Shaping a minibinder against a phage DUF1367 protein

A phenylalanine stood out from one of the target's helices, with a second phenylalanine and a tyrosine about a turn away on either side. The target was a DUF1367 family protein, possibly a single domain of it, from an unclassified Caudoviricetes phage, and the binder was a helical protein of 91 residues. All structures and binding effects described here were inferred by computation, not observed in experiments.

Target sequence: MKVSVIKQHGGVLIPANESEAERMKRFKTGEGYEVEIKQIRNYKFHQKVFAFLNFCFEYHVSRLDCAVHERQFEVFRDELTVNAGYYDEFWTMKGTLRIEAKSISYANMSQEDFEHYYNSLINAAIKLVFNNTKDQSIINQLYAFF

Starting binder: EEEYTEEEEESMDLAFKIADLFEEMFRILKQLRRVKRTGEGVEELREMIKKLREQVESFAKKFGDYKGEIDVSELANAFFGVLDEVEEAIQ

Backbone model:
């Protein structure tokens, strides 16, 4: 599990925002943990990606008329990542093709690669979250029947 | 260690502005939920929508000639579409 942190004086690490702080609640206060720290070159830009993803998810689920699974955000993020062009292809034991979202490491991305990734996510969201037109709906229905 | 050029700073200005617009859109969605649950805050929501439409229009004009990977016109239209849906939801 990866959590974005900010180093404070005295070697203290705090969650980068309230969303990251919420994710840390699964860890018990006073317990010892081993962590690996990687420097994020474009930290401020990474925060904007998370703000973007959170809004897109909230907008998407606000239009659903059903209960939202606790892992639904991860599924949403992965679908958007695949549609942004960031996926791997695998062969199943039955010989069919399986597509999975790439695991994105912000710490290892160059500035240029990260900007391309973020822009690709925005463009995917425009098509899949905001511009859910009749044409897109028709295409989805055709795939479901054919 | 900053590795940003002036061109990268310009691209980051666009990205920060886009993120600001997303944050404002998120506030509008939260206010819409309040209106649906309580019936209160409809006029505040209408004012928020009007204000954000103006911000999206200003954004589209300021960055309309941007030639990077983001289609600013298409993004602006997406924001207008969301605002139209919110406005329709409060009739």
């Amino acid at each position: 599990m990866k959590v974005s942190v900010i180093k404070q004086h005295g070697g203290v690490l705090i969650p980068a925002n309230e969303s990251e702080a919420e994710r840390m609640k699964r860890f018990k206060t006073g317990e010892g943990y081993e962590v690996e720290i990687k420097q994020i070159r474009n930290y401020k830009f990474h925060q904007k990606v998370f703000a973007f993803l959170n809004f897109c998810f909230e907008y998407h689920v606000s239009r659903l008329d059903c209960a939202v699974h606790e892992r639904q955000f991860e599924v949403f993020r992965d679908e958007l990542t695949v549609n942004a062009g960031y996926y791997d292809e695998f062969w199943t034991m039955k010989g069919t093709l399986r597509i999975e979202a790439k695991s994105i490491s912000y710490a290892n991305m160059s500035q240029e690669d990260f900007e391309h990734y973020y822009n690709s996510l925005i463009n995917a969201a425009i098509k899949l979250v905001f511009n859910n037109t009749k044409d897109q709906s028709i295409i989805n229905q055709l795939y479901a029947f054919f | 260690e900053e590795e940003y050029t002036e061109e990268e700073e310009e691209s980051m200005d666009l990205a920060f502005k886009i993120a600001d617009l997303f944050e404002e859109m998120f506030r509008i969605l939260k206010q819409l939920r309040r209106v649906k649950r309580t019936g209160e805050g409809v006029e505040e929501l209408r004012e928020m929508i009007k204000k954000l439409r103006e911000q999206v229009e200003s954004f589209a004009k300021k960055f309309g000639d941007y030639k990077g990977e983001i289609d600013v016109s298409e993004l602006a239209n997406a924001f207008f579409g969301v605002l139209d849906e919110v406005e329709e939801a409060i009739q």

That phenylalanine was the target's Phe55, and its aromatic neighbours were Phe52 and Tyr59. The binder laid its first and third helices, and the loop preceding the third, across this helix and another bearing the target's His116, Asn119, Ile122 and Ile126. Each trial made substitutions in the binder and was compared with the reference, the best design up to that point.

The first trial changed glutamate 69 to asparagine. This loop glutamate had hydrogen-bonded to the target's His116 and Asn119, with a backbone hydrogen bond to Asn123. The variant ranked lower and was dropped. It had no reliable pose to inspect, but the shorter side chain may have failed to reach its polar partners.

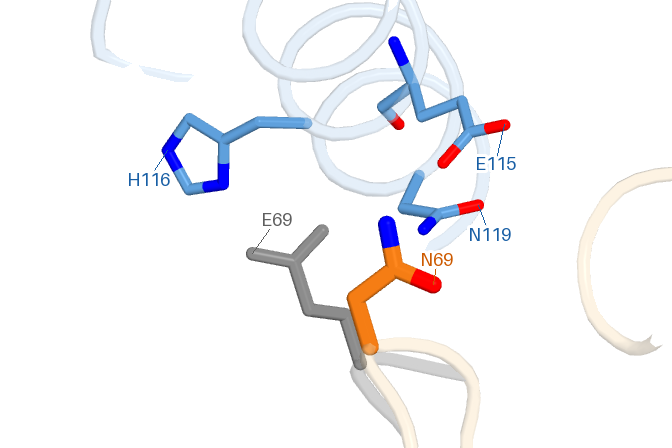
Glutamate 69 to asparagine, overlaid on the earlier pose near the target's Glu115, His116 and Asn119, with the old side chain gray, the new one orange and target residues blue. Throughout, dashed lines are the polar contacts of just the one model drawn; the description keeps to bonds found in a majority of the models.

The second trial combined leucine 29 to alanine with leucine 75 to isoleucine. Leu29, in the first helix, had rested on the target's Phe55, Glu58 and Tyr59, and Leu75, in the third, on Ile122 and Ile126. Predicted affinity was lower, so both leucines stayed. The model could not place the variant with confidence. Lost nonpolar surface at 29 was one plausible cause, and a poor fit of the branched isoleucine another.

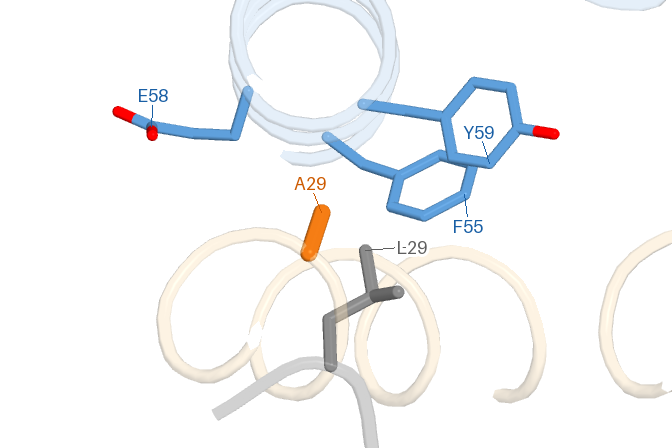
Leucine 29 to alanine, with the target's Phe55, Glu58 and Tyr59.

Next came phenylalanine 26 to threonine and phenylalanine 79 to leucine. Phe26 had lain against the target's Phe55 and Glu58, while Phe79, in the third helix, had no consistent contact with the target. The pair was predicted to be beneficial and became the reference. Thr26 only grazed the target's Ala51, Phe55 and Glu58, and Leu79 remained out of contact. The contacts did not explain the gain, although smaller side chains might have let the helices settle better.

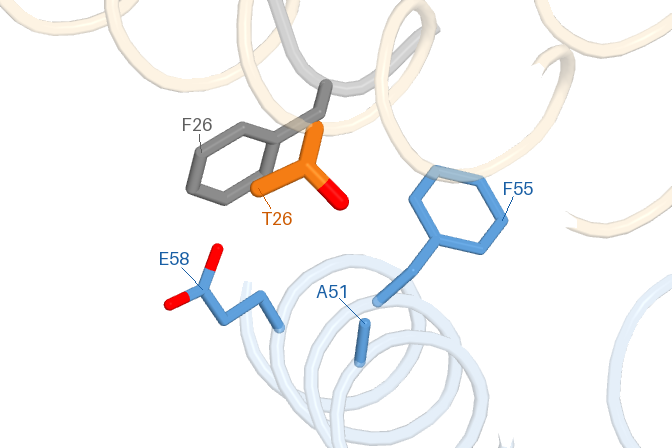
Phenylalanine 26 to threonine, with the target's Ala51, Phe55 and Glu58.

The fourth trial changed alanine 78 to valine, at a third-helix position facing the target's Phe130. The substitution was predicted to be neutral and was not kept. Valine reached Ile126 as well, and the binder's Val82 met Phe130, but its Glu85 lost a salt bridge to the target's Arg63. These changes may have offset each other.

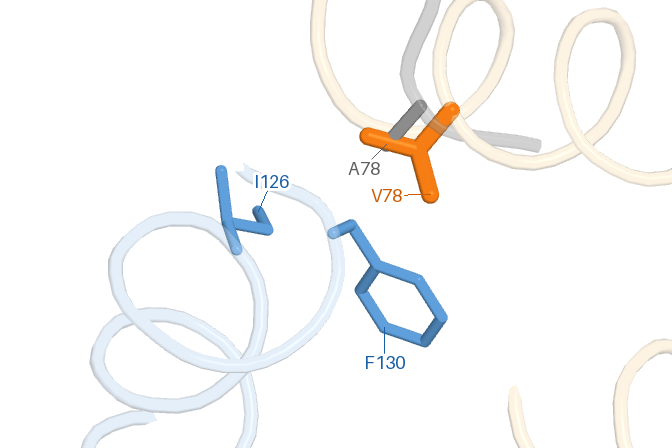
Alanine 78 to valine, with the target's Ile126 and Phe130.

One turn back along that helix, the fifth trial changed glutamate 74 to tyrosine. The glutamate had leaned on the target's Ile126. By the model, the variant was less likely to bind, and it was discarded. No dependable pose emerged, so it could only be supposed that a rigid ring fitted less well than a flexible, charged chain.

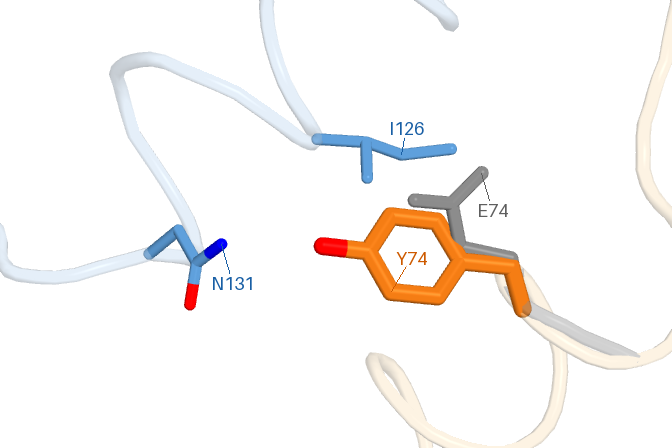
Glutamate 74 to tyrosine, overlaid on the earlier pose near the target's Ile126 and Asn131.

The sixth trial brought together alanine 15 to glycine, phenylalanine 22 to tryptophan and glutamate 85 to isoleucine. In the first helix, Ala15 had touched the target's Phe45 and Tyr118, and Phe22 had sat among Phe52, Phe55 and Phe130. In the third, Glu85 had hydrogen-bonded to Tyr59 and paired with Arg63. The variant ranked far lower and was set aside. Its pose was uncertain, and each substitution was suspect: glycine can loosen a helix, tryptophan could crowd the aromatic cluster, and isoleucine cannot make glutamate's polar bonds.

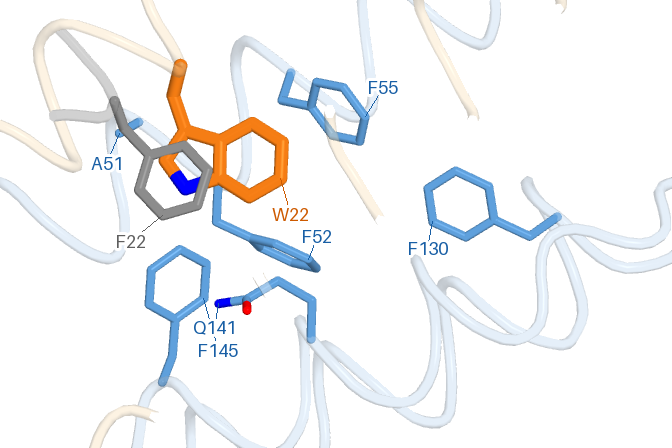
Phenylalanine 22 to tryptophan, with target residues including Phe52, Phe55 and Phe130.

The seventh trial changed alanine 15 to tyrosine, alanine 78 to valine and valine 82 to isoleucine. The old residues had touched, respectively, the target's Phe45 and Tyr118, its Phe130, and its Tyr59. Predicted affinity was higher, and all three were carried forward. In a shifted pose, Tyr15 spread over the target's Glu115, Tyr118, Asn119 and Ile122, with a backbone hydrogen bond to Tyr118. Val78 met Ile126 and Phe130, and Ile82 spanned Phe55, Tyr59 and Phe130. Fuller packing probably helped. Since Val78 alone had been neutral, the gain seemed to need at least one of the other substitutions.

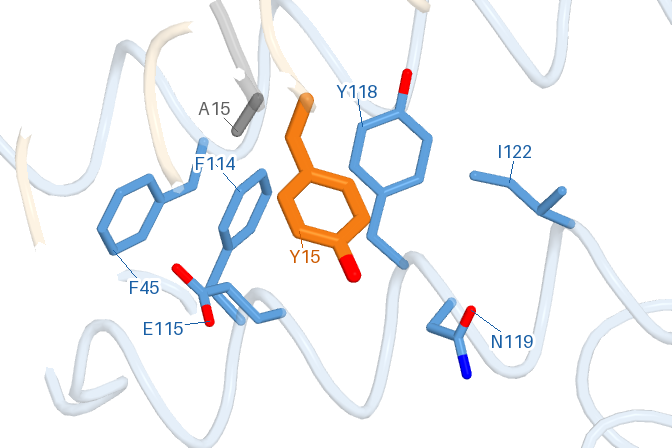
Alanine 15 to tyrosine, with target residues including Phe45, Glu115, Tyr118, Asn119 and Ile122.

The eighth trial changed valine 86 to phenylalanine, late in the third helix, where valine had made no lasting contact with the target. The design ranked higher and replaced the reference. The new ring reached the target's Phe55 and Tyr59, although the binder's Leu29 lost touch with Phe55. Made alone, this substitution could be credited with the gain, probably because it covered aromatic surface beyond valine's reach.

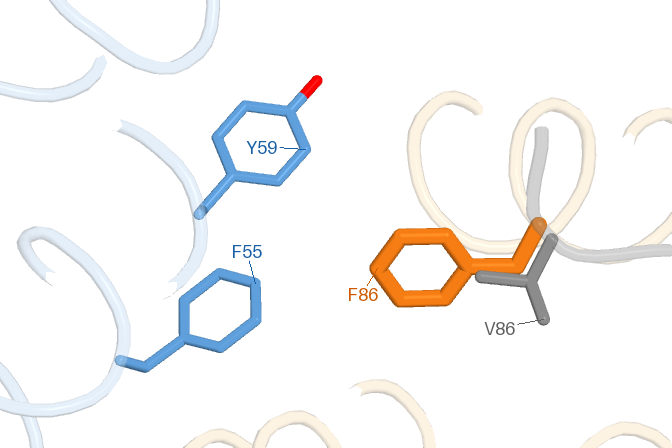
Valine 86 to phenylalanine, with the target's Phe55 and Tyr59.

The ninth trial paired tyrosine 4 to histidine with alanine 19 to asparagine. Tyr4, in the opening loop, had touched the target's Gln111 in the starting design, and Ala19, in the first helix, lay against Lys48. Predicted affinity was about the same, and the reference stood. His4 made no stable contact, while Asn19 still met Lys48. The binder's Glu8 also let go of Gln111, suggesting that this end of the binder contributed little.

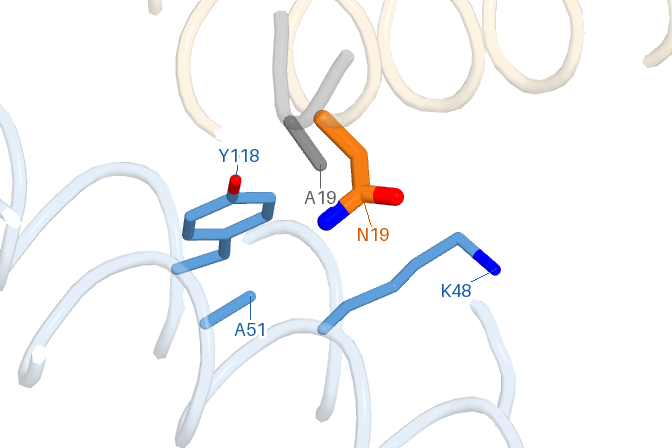
Alanine 19 to asparagine, with the target's Lys48, Ala51 and Tyr118.

The tenth trial changed tyrosine 15 to lysine and leucine 75 to phenylalanine. Tyr15 had covered the target's Glu115, Tyr118 and Asn119, whereas Leu75 by now only brushed Ile122. The pair was predicted to be strongly deleterious and was not retained. Lys15 lay against the target's Phe45, Glu115 and Tyr118 without forming a salt bridge, and Phe75 pressed on Ile122. Burying an unpaired charge may have been costly, though the bulkier Phe75 could also have been responsible.

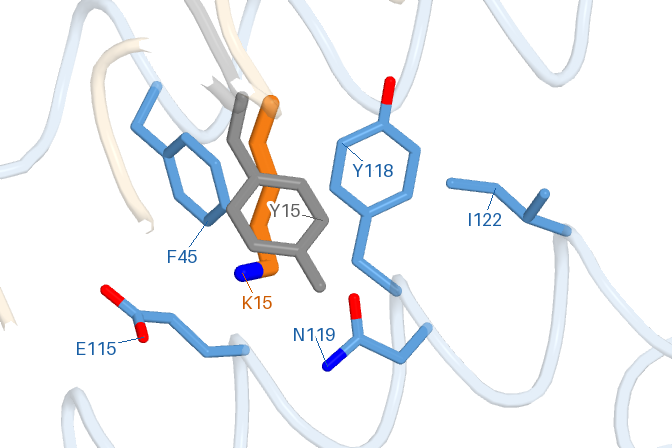
Tyrosine 15 to lysine, with the target's Phe45, Glu115, Tyr118, Asn119 and Ile122.

The eleventh trial changed tyrosine 15 to leucine and alanine 19 to glycine, altering the residue over the target's Glu115, Tyr118 and Asn119 and the one against Lys48. The model judged this design more likely to bind, and it became the reference. Leu15 kept those partners and added Phe45. Both new residues made backbone hydrogen bonds with the target's Tyr118, and the binder's Glu23 formed a salt bridge with Lys48. The smaller pair may have let the first helix sit closer, but their effects were not separated.

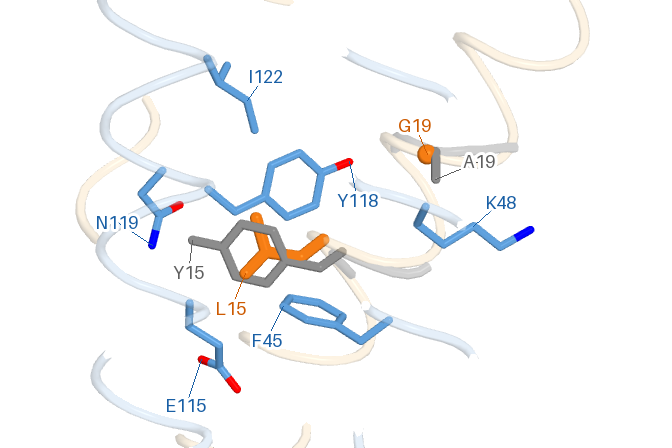
Tyrosine 15 to leucine and alanine 19 to glycine, with target residues including Phe45, Lys48, Glu115 and Tyr118.

The twelfth trial combined isoleucine 18 to tryptophan with glutamate 69 to tyrosine. Ile18, in the first helix, had rested on the target's Ile122, and Glu69 had engaged His116, Asn119 and Asn123. Predicted affinity was much lower, and neither substitution was kept. Trp18 scarcely reached the target's Tyr118, and Tyr69 retained only its packing against Asn119. The binder's Leu15 and Gly19 also lost their hydrogen bonds to Tyr118, as though the added bulk had pried the surfaces apart.

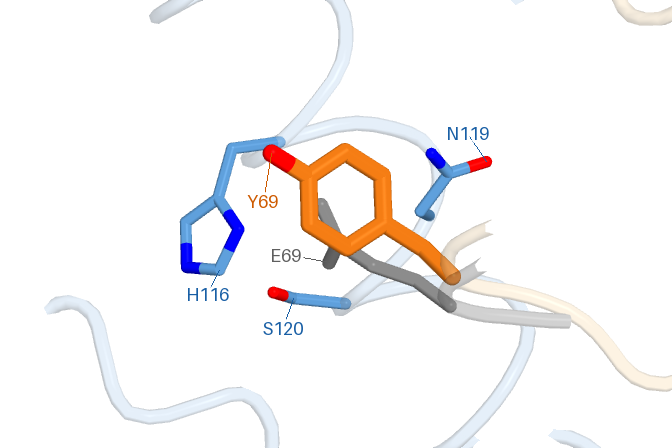
Glutamate 69 to tyrosine, with the target's His116, Asn119 and Ser120.

The thirteenth trial changed phenylalanine 16 to isoleucine, glutamine 55 to arginine and isoleucine 82 to valine. Phe16 had contacted the target's Lys44, Phe45 and Lys48, and Ile82 its Phe55, Tyr59 and Phe130. The binder's Gln55, in the second helix, had no regular partner on the target. The variant ranked about level with the reference, which was retained. Ile16 kept the same neighbours, Arg55 stayed out of contact, and Val82 gave up the target's Phe55. Positions 16 and 82 apparently tolerated smaller nonpolar residues.

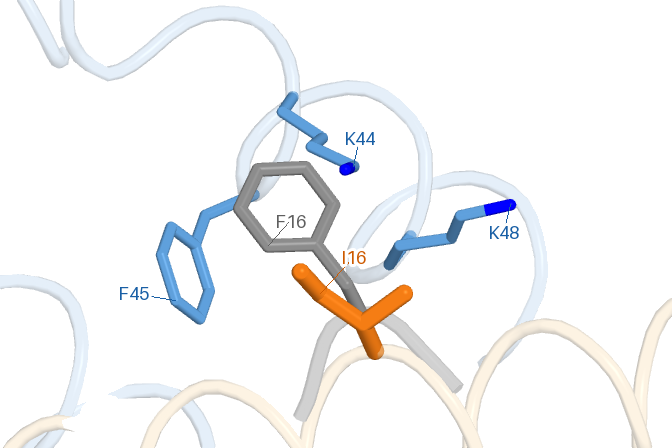
Phenylalanine 16 to isoleucine, with the target's Lys44, Phe45 and Lys48.

The fourteenth trial changed glutamate 69 to lysine, reversing the charge beside the target's His116, Asn119 and Asn123. The predicted effect was neutral, and glutamate stayed. Lysine reproduced its contacts, including the hydrogen bond to His116. Taken with the asparagine result, this suggested that length and a polar tip mattered more than the sign of the charge.

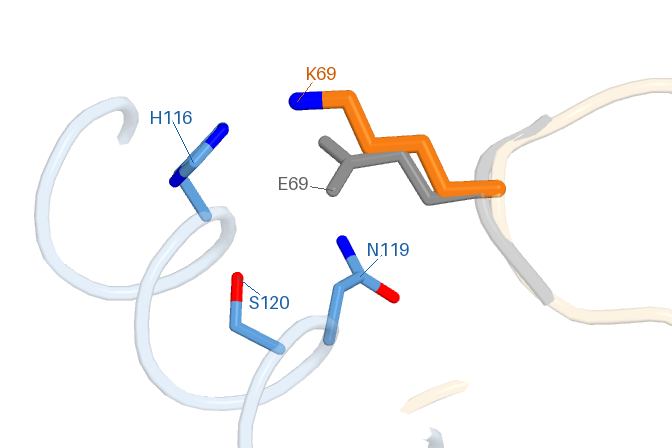
Glutamate 69 to lysine, with the target's His116, Asn119 and Ser120.

The fifteenth trial changed leucine 15 to lysine, glycine 19 to alanine and valine 78 to leucine. Leu15 had nestled among the target's Phe45, Glu115, Tyr118 and Asn119, Gly19 had bonded to Tyr118, and Val78 had covered Ile126 and Phe130. The design was far less likely to bind, by the model, and was dropped. Lys15 hydrogen-bonded to Asn119 but left Glu115, Ala19 kept the Tyr118 bond and touched Lys48, and Leu78 kept valine's partners. With so much preserved, the contacts explained little. Lys15 was again a suspect, though it was never tested alone.

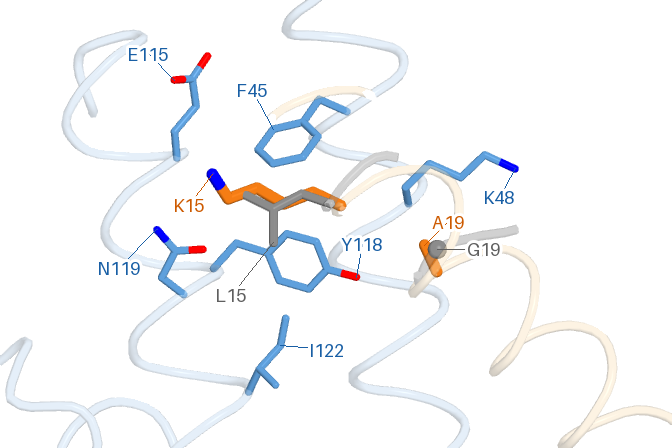
Leucine 15 to lysine and glycine 19 to alanine, with target residues including Phe45, Lys48, Tyr118 and Asn119.

The sixteenth trial paired phenylalanine 22 to tyrosine with glutamate 69 to leucine. Phe22 had occupied the target's cluster of Phe52, Phe55 and Phe130, and Glu69 had hydrogen-bonded to His116. The combination was predicted to be deleterious, leaving the reference unchanged. Tyr22 kept the same aromatic neighbours, while Leu69 held on to Asn119 and Asn123 but lost His116. Either a hydroxyl in nonpolar surroundings or the missing hydrogen bond could have accounted for the drop.

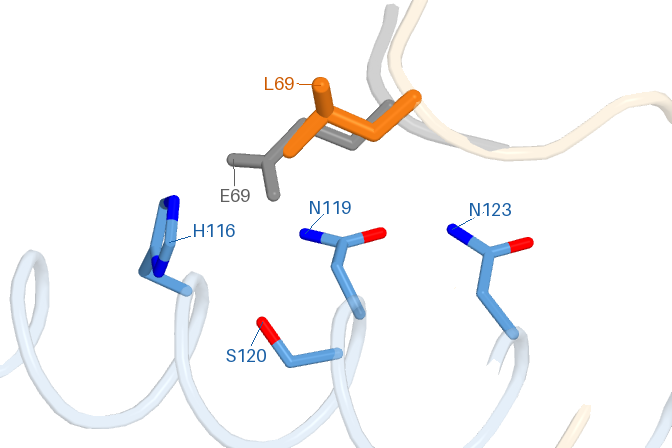
Glutamate 69 to leucine, with the target's His116, Asn119, Ser120 and Asn123.

The seventeenth trial changed methionine 12 to valine and isoleucine 18 to threonine, first-helix residues that had touched the target's Gln111 and Ile122, respectively. Predicted affinity was essentially unchanged, and the pair was not adopted. Val12 only skimmed the target's Phe45, Gln111 and Glu115, and Thr18 its Tyr118 and Ile122. Close packing at these positions seemed dispensable.

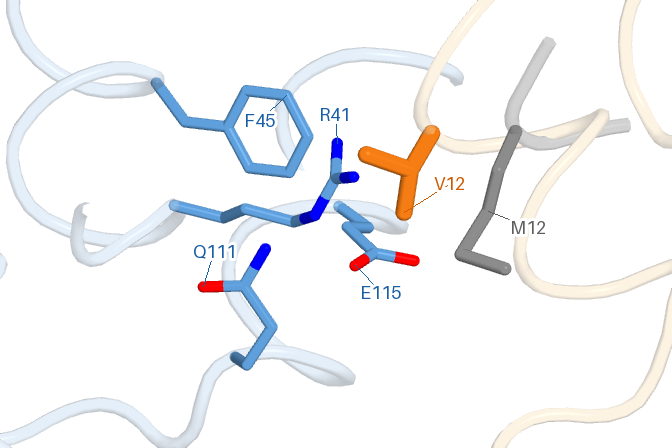
Methionine 12 to valine, with the target's Arg41, Phe45, Gln111 and Glu115.

The best design was therefore the one from the eleventh trial. It ranked far higher than the starting binder and had a confidently modelled interface, with Leu15, Gly19, Thr26, Val78, Leu79, Ile82 and Phe86 as its new residues.

Final binder: EEEYTEEEEESMDLLFKIGDLFEEMTRILKQLRRVKRTGEGVEELREMIKKLREQVESFAKKFGDYKGEIDVSELANVLFGILDEFEEAIQ

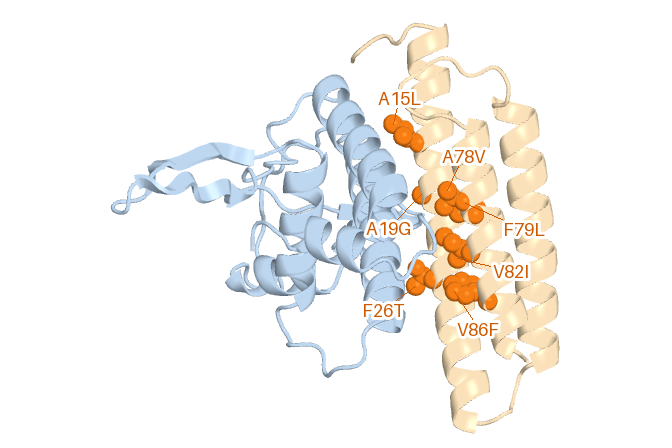
The whole final complex, with the target pale blue, the binder pale orange and side chains that differ from the start shown as orange spheres.

Overall, the predictions favored nonpolar cover for the target's Phe52, Phe55, Tyr59, Ile126 and Phe130. This came from phenylalanine at binder positions 22 and 86, leucine at 29 and 75, valine at 78, and isoleucine or valine at 82, with the clearest evidence for Phe86. Around the target's Phe45 and Tyr118, they favored a sizeable uncharged residue at binder position 15, best as leucine alongside glycine at 19, and a nonpolar residue at 16. Position 69 appeared to need a long chain with a polar tip to reach the target's His116. At the margins, the binder's Glu23, Arg33 and Glu85 made polar bonds with the target's Lys48, Glu58 and Tyr59.

The predictions argued against asparagine at binder position 69 and tyrosine at 74, each tested alone. On the weaker evidence of combined substitutions, they also disfavored lysine at 15, tryptophan at 18, anything larger than phenylalanine at 22, alanine at 29, and leucine or tyrosine at 69.